# Fitting a nanobody to an acidic face of a Halorubrum cupin

How does a binder grip a surface that is rich in carboxylates and short of large hydrophobic side chains? That was the problem posed by this site on a cupin domain-containing protein from Halorubrum. Its charged groups are costly to strip of water, and much of its nonpolar surface comes from alanine, glycine and proline.

Target sequence: MSDTDHAGPVVKRGEDVSYEPVDAAEGLSKGVLVDESDGAPTFAMRRFELAPGAAVPRHTNAVEHEQYVLAGEYVVGIGDEEHAVSAGDALLIPAGVEHWYRNAGDEAGAFICAVPNGDDAIELVE

Starting nanobody (VHH): QVQLQESGGGVVGPGGSLRLACAFSGRTSDITYLAWFRQTPGEERDFVAAINAYSDGTSYGDFVEGRFTITRDNAKNTVNLQMNFLKPEDTADYYCAAIVRRNFFRFETYWGQGTQVTVSS

The predicted pose of the binder on its target:
Amino acid sequence: MSDTDHAGPVVKRGEDVSYEPVDAAEGLSKGVLVDESDGAPTFAMRRFELAPGAAVPRHTNAVEHEQYVLAGEYVVGIGDEEHAVSAGDALLIPAGVEHWYRNAGDEAGAFICAVPNGDDAIELVE
Amino acid sequence: QVQLQESGGGVVGPGGSLRLACAFSGRTSDITYLAWFRQTPGEERDFVAAINAYSDGTSYGDFVEGRFTITRDNAKNTVNLQMNFLKPEDTADYYCAAIVRRNFFRFETYWGQGTQVTVSS
Repeated sequence: MSDTDHAGPVVKRGEDVSYEPVDAAEGLSKGVLVDESDGAPTFAMRRFELAPGAAVPRHTNAVEHEQYVLAGEYVVGIGDEEHAVSAGDALLIPAGVEHWYRNAGDEAGAFICAVPNGDDAIELVE
Repeated sequence: QVQLQESGGGVVGPGGSLRLACAFSGRTSDITYLAWFRQTPGEERDFVAAINAYSDGTSYGDFVEGRFTITRDNAKNTVNLQMNFLKPEDTADYYCAAIVRRNFFRFETYWGQGTQVTVSS
């Protein structure tokens, strides 16, 4: 019997992470690394993959996202600016700010995303 | 190492259909994505479609406009591209690709030799 309210140590092996498509975004897959169900009380850590040709439409989120690029080269729109990003880059997407992603290259991309616990719903923007 | 071979290309009239197939072999358990690209001489490859090898999640290039469908058949180690309502601008060499995650920081892409699709009026 495990007690998920207990804040004990957790190590998850990368190969055991399940990835699921994100319905609002073709070519984006989400893998939850550690989150509230593991006893993390403040924020969740996720790894996202961007398939070749992935395009995540313009949207906002109620909470901010901190990101670290692991692999690939792709473009992120944040507010009125476009940013080419690559492995090693860090990003802040402030709460409520419109953003989008485009992976136009022939390689996959990946990034770590930290997000506060709470409402992380994707709100599409026309 | 992953080896890929495309088939199913050919000549078709506008509005016609073709089904491309890609057989893959080698170290296939490491494949994360299977994809189709296309290229005309002297231009960069254009993304056509991709499918996630584990989740079956798909993505398509904007020019596809719902006309193409990517599917995979694990029993036959194939990935297929059903192409409907073909237009002359779809004329290109079509390449199958397998994207392998080498580690959580690096992907590697293996390419087939291509199959020609010609849409002539």

All structures and outcomes here are computed estimates of the interface, and none was checked by experiment. Numbering is sequential along each chain and follows no antibody scheme. Mutations always refer to the nanobody, and each variant was built on and compared with the template, the best design up to that point.

## 1. T58Y + R101W

T58Y + R101W was computed to be strongly unfavorable. In the template, R101 in CDR3 formed a salt bridge with target E49, despite lying near the positive target R47, while T58 in CDR2 only grazed target E26 and G27. The variant could not be placed reliably on the target. Losing the salt bridge was a plausible cause, although either new aromatic ring might also have been too bulky.

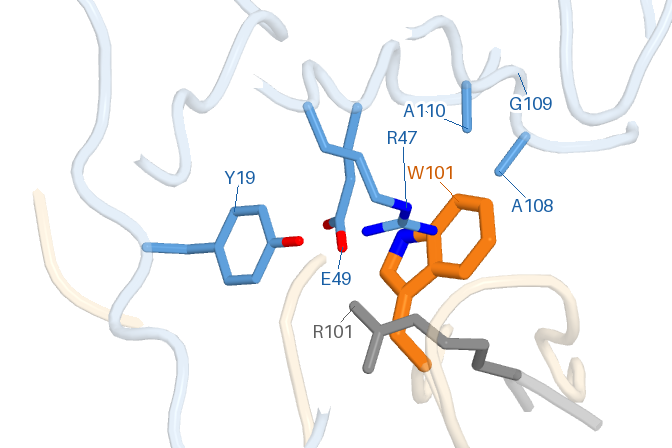
R101W near target Y19, R47 and E49, with the old side chain in gray, the new one in orange and target residues in blue. Only one of the repeated predictions is pictured each time, with dashes for its possible hydrogen bonds; some don't hold up in repeat predictions, and the text doesn't count them.

## 2. F107Y

F107Y was computed to be neutral, so the template kept its phenylalanine. Both rings at this CDR3 position rested against target E49, A71 and A108. Tyrosine added hydrogen bonds to target R47 and E49, and binder T109 gained one to the backbone of target D106. The new bonds may only have repaid the cost of taking those polar groups out of water.

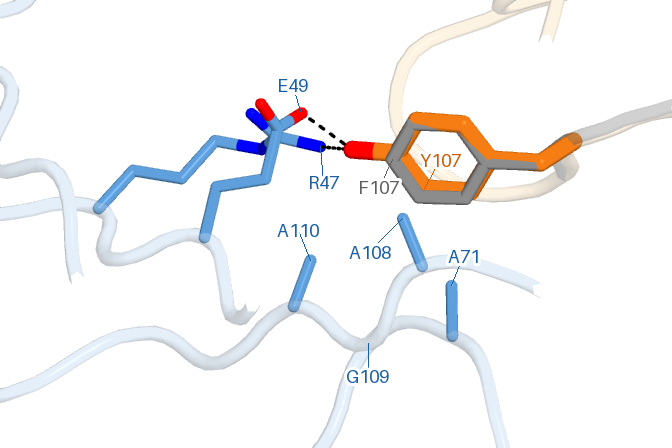
F107Y among target R47, E49, A71 and A108.

## 3. Y33F + T58I

With Y33F + T58I, the nanobody was expected to bind about as well as before, and neither mutation was retained. Y33 in CDR1 had hydrogen-bonded to target E49 and leaned on target A51, P52 and A108. Phenylalanine kept the packing without the bond, while position 58 stayed at the fringe. Elsewhere, binder N52 gained a hydrogen bond to target S29, and binder F107 reached target A110. The hydroxyl therefore seemed dispensable in this combination.

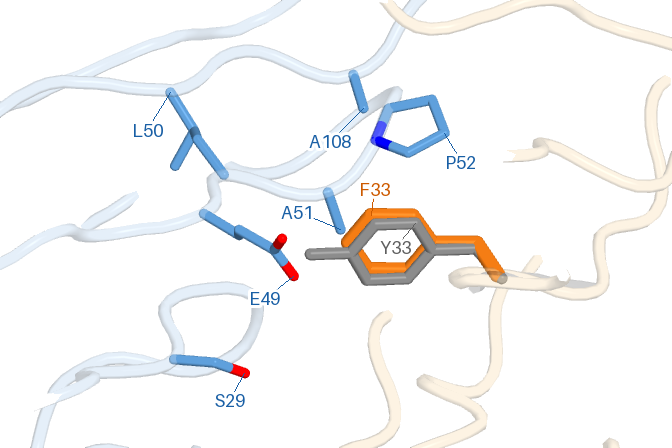
Y33F beside target E49, A51, P52 and A108.

## 4. Y33R + S59Y

Y33R + S59Y was expected to be a much weaker binder. It replaced the ring lying on target A51, P52 and A108 with a flexible cation, and enlarged a CDR2 serine that touched target E26. No dependable binding geometry emerged. Even on an acidic protein, arginine may suit a nonpolar patch poorly, though crowding at position 59 could equally have been responsible.

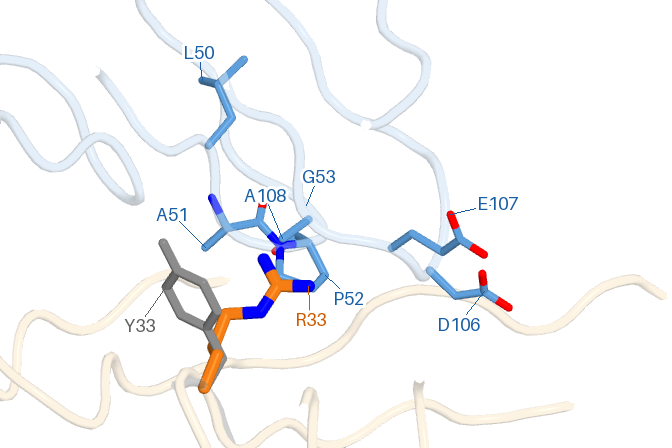
Y33R near target A51, P52 and A108, with the variant superimposed on the template's pose.

## 5. I99L + F107H

The CDR3 pair I99L + F107H was computed to be highly unfavorable. Binder I99 had contacted target P52, and binder F107 had covered target E49, A71 and A108. The variant's placement was too uncertain to assign contacts. Leucine shifts a branch point and histidine offers a smaller, more polar ring, so either could have spoiled the nonpolar fit.

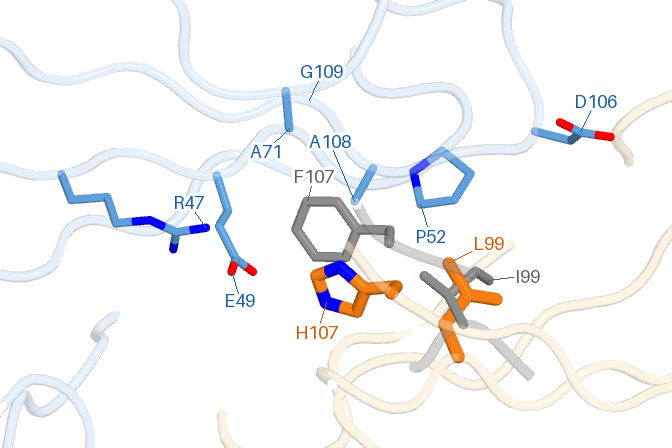
I99L and F107H with target E49, P52, A71 and A108.

## 6. F104Q + F107I

A far weaker binder was expected from F104Q + F107I. In the template, F104 in CDR3 lay against target G14 and R47, with a backbone hydrogen bond to the latter. Without this ring and that of binder F107, the model found no convincing arrangement. This suggested that CDR3 relied on aromatic packing, without showing which ring mattered more.

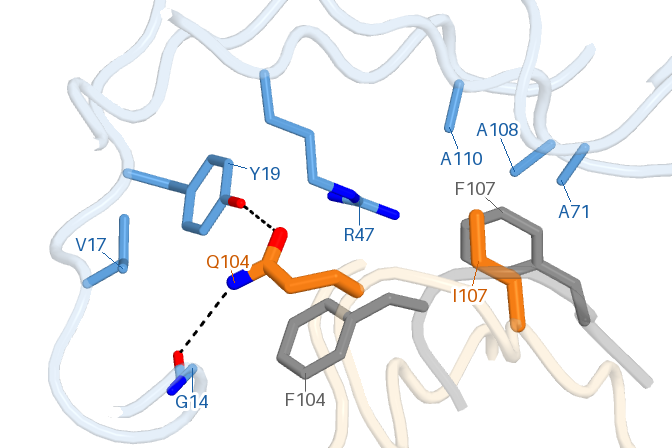
F104Q and F107I with target G14, R47, A71 and A108.

## 7. T32N + N52M

T32N + N52M was computed to be favorable and became the template. In CDR2, N52 had only brushed target S29, whereas methionine packed against both S29 and P21 of the target. In CDR1, position 32 went from a glancing contact with target E49 to no consistent partner. Binder F107 also gained target G109, while binder Y33 lost target P52.

A flexible, nonpolar methionine suits the face of a proline ring, making it the likelier contributor, but the mutations were not tested separately.

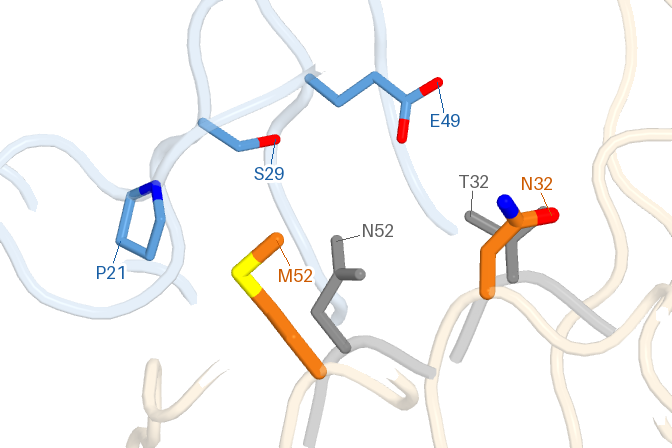
T32N and N52M with target P21, S29 and E49.

## 8. S59N

S59N was expected to be a stronger binder and was carried forward. Serine had touched target E26. Asparagine kept that contact, extended to target G27 and hydrogen-bonded to the backbone of target P52. Its longer amide side chain probably reached a carbonyl that serine could not.

Other contacts shifted too. Binder Y33 regained target P52 and binder T109 bonded to the backbone of target D106, while a backbone hydrogen bond between binder Y60 and target E26 disappeared.

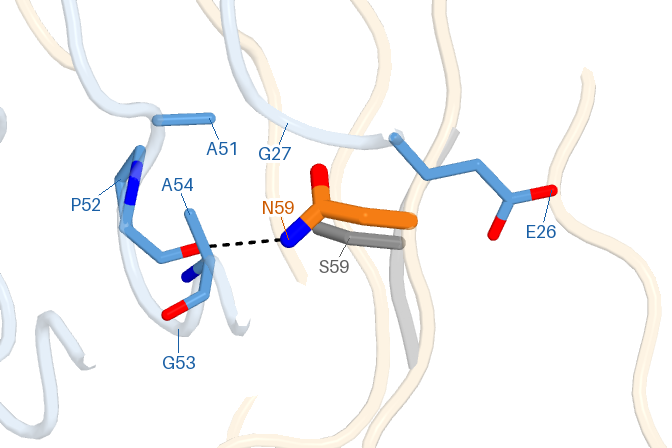
S59N beside target E26, G27, P52 and G53.

## 9. M52D + R101L

M52D + R101L was computed to be very unfavorable. Aspartate gave up methionine's packing on target P21 and S29 and brought negative charge toward an acidic protein. Leucine hardly reached target R47 or E49, removing the repulsion from the first along with the salt bridge to the second. A new salt bridge from binder R45 to target D106 apparently could not offset the combined losses.

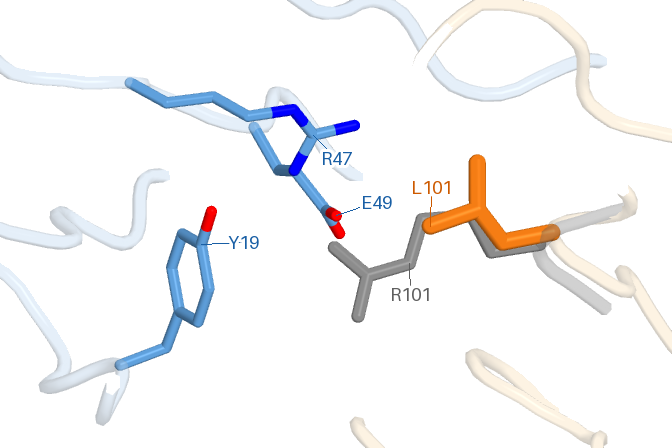
R101L near target Y19, R47 and E49.

## 10. N32Y + F107L

The N32Y + F107L variant was expected to bind much more weakly. Binder N32 had been marginal, just skimming target E49, whereas binder F107 had spanned target E49, A71, A108, G109 and A110. The variant had no trustworthy docked position. Leucine is hydrophobic but may have lacked the flat face needed to cover those small residues, although the added bulk at position 32 could not be excluded as a cause.

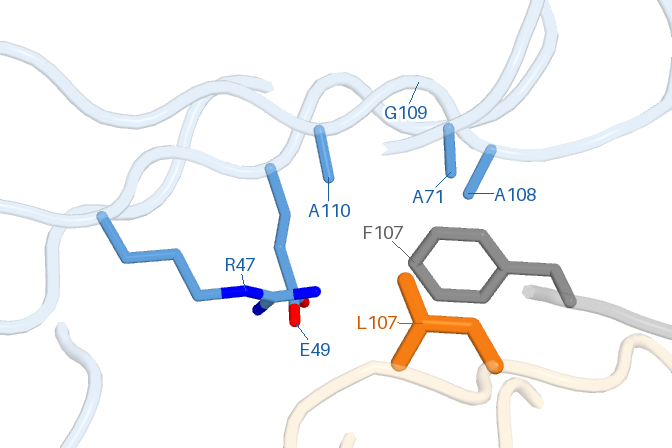
F107L with target E49, A71, A108, G109 and A110.

## 11. Y33F + S55K

Y33F + S55K was computed to be favorable, and both mutations entered the template. In CDR2, S55 had contacted only target P21. Lysine lay along target E20 and P21 and formed a salt bridge with E20, using both its hydrocarbon stem and its charged tip. Binder F33 lost tyrosine's contacts with target E49 but stayed on target A51, P52 and A108.

Since Y33F had been part of a neutral pair in variant 3, lysine was the more probable source of the gain, though it was never introduced alone.

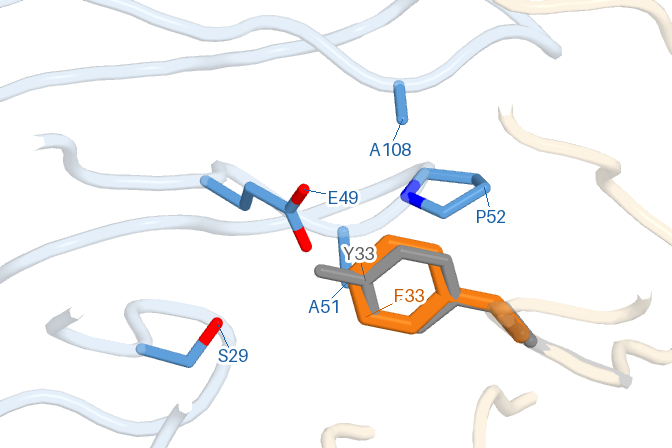
Y33F with target S29, E49, A51, P52 and A108.

## 12. K55W

K55W was expected to give a far weaker binder. Tryptophan still packed against target E20 and P21, and it added both packing on target Y19 and a hydrogen bond to that residue's backbone. The salt bridge to target E20, however, was gone. On this acidic loop, complementary charge appeared to be worth more than a broader contact surface.

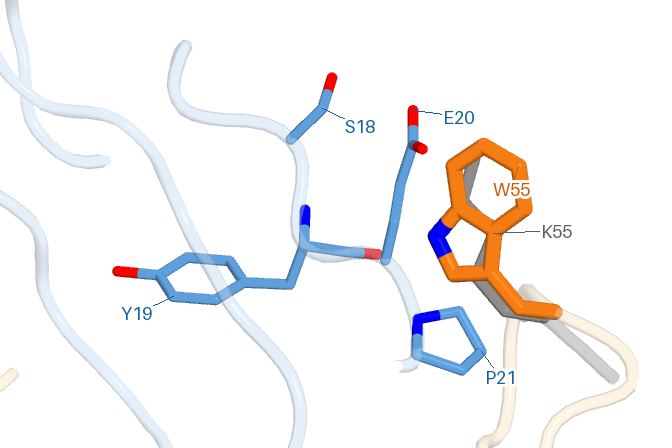
K55W alongside target Y19, E20 and P21.

## 13. F33I

F33I made no appreciable difference to predicted binding, and phenylalanine stayed. Isoleucine held on to target A51 but lost target P52 and A108, and binder T109 lost its hydrogen bond to target D106. The contacts did not explain why these losses cost so little, but position 33 evidently tolerated a nonaromatic hydrophobic residue.

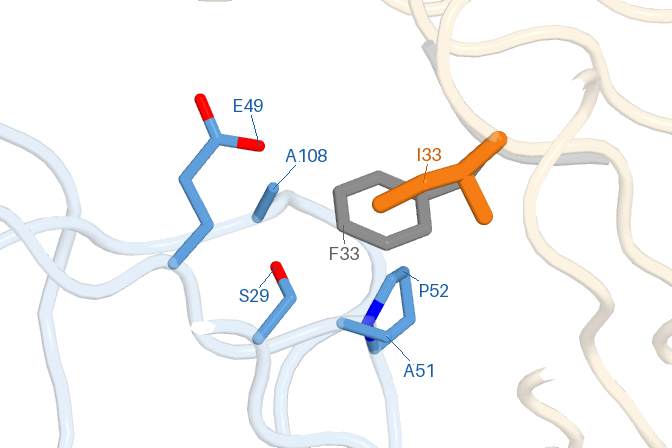
F33I near target A51, P52 and A108.

## 14. N59M + T109N

Together, N59M + T109N were computed to be strongly unfavorable. Methionine touched target E26, G27 and G53 but could not replace asparagine's hydrogen bond to the backbone of target P52. In CDR3, N109 preserved the bond that threonine had made to the backbone of target D106. The lost bond at position 59 was the simpler explanation and agreed with variant 8, although T109N may have contributed.

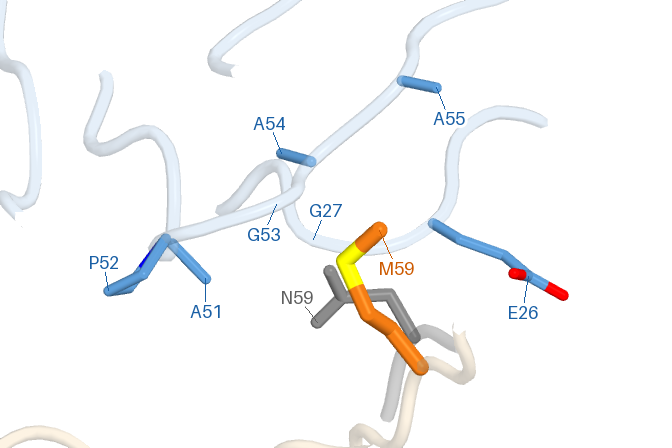
N59M beside target E26, G27, P52 and G53.

## 15. F107G

F107G was expected to weaken binding greatly. Glycine kept none of the ring's contacts with target E49, A71, A108, G109 and A110. Other binder residues adjusted: F33 met target E49, R101 met target Y19, and F104 traded target G14 for L70. As a single mutation, this was the clearest evidence that the model depended on the side chain at position 107.

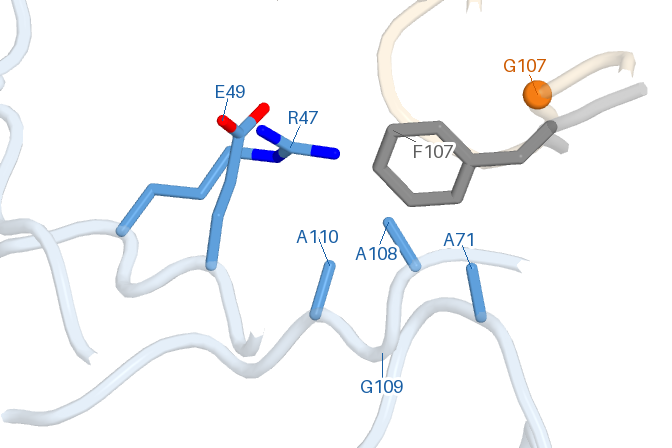
F107G with target E49, A71, A108, G109 and A110.

## The resulting design and what the target wants

The best design was variant 11, carrying T32N + Y33F + N52M + S55K + S59N. It was expected to be a much stronger binder than the starting nanobody, and its interface was modelled with confidence.

Final sequence: QVQLQESGGGVVGPGGSLRLACAFSGRTSDINFLAWFRQTPGEERDFVAAIMAYKDGTNYGDFVEGRFTITRDNAKNTVNLQMNFLKPEDTADYYCAAIVRRNFFRFETYWGQGTQVTVSS

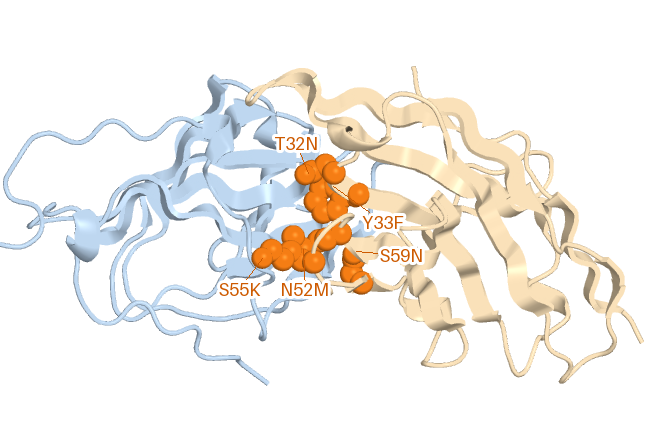
The whole final complex, with the target in pale blue, the nanobody in pale orange and side chains that differ from the start as orange spheres.

In CDR3, the predictions favored phenylalanine or tyrosine at position 107, lying over target A71 and A108. Every variant with histidine, isoleucine, leucine or glycine there fared far worse, although only glycine was tried alone. They also supported keeping F104 against target G14 and R47, and R101 paired with target E49, on evidence from double mutations.

In CDR2, they favored a flexible nonpolar residue at 52 against target P21, a cation at 55 for target E20, and an amide at 59 for the backbone of target P52. In CDR1, position 33 accepted tyrosine, phenylalanine or isoleucine over target A51. Binder N32 hydrogen-bonded to target E49 in the final model, but that contact was inconsistent in earlier ones.

Binder F47 and I99 on target P52, F105 on target L70, and F37, T109 and W111 on target D106 completed the interface, though none was probed individually.

The predictions argued against removing the CDR3 rings, placing charges on the nonpolar patches, and exchanging a salt bridge or backbone hydrogen bond for hydrophobic bulk. They favored covering the target's alanines and prolines while giving nearby carboxylates and backbone groups a matching partner.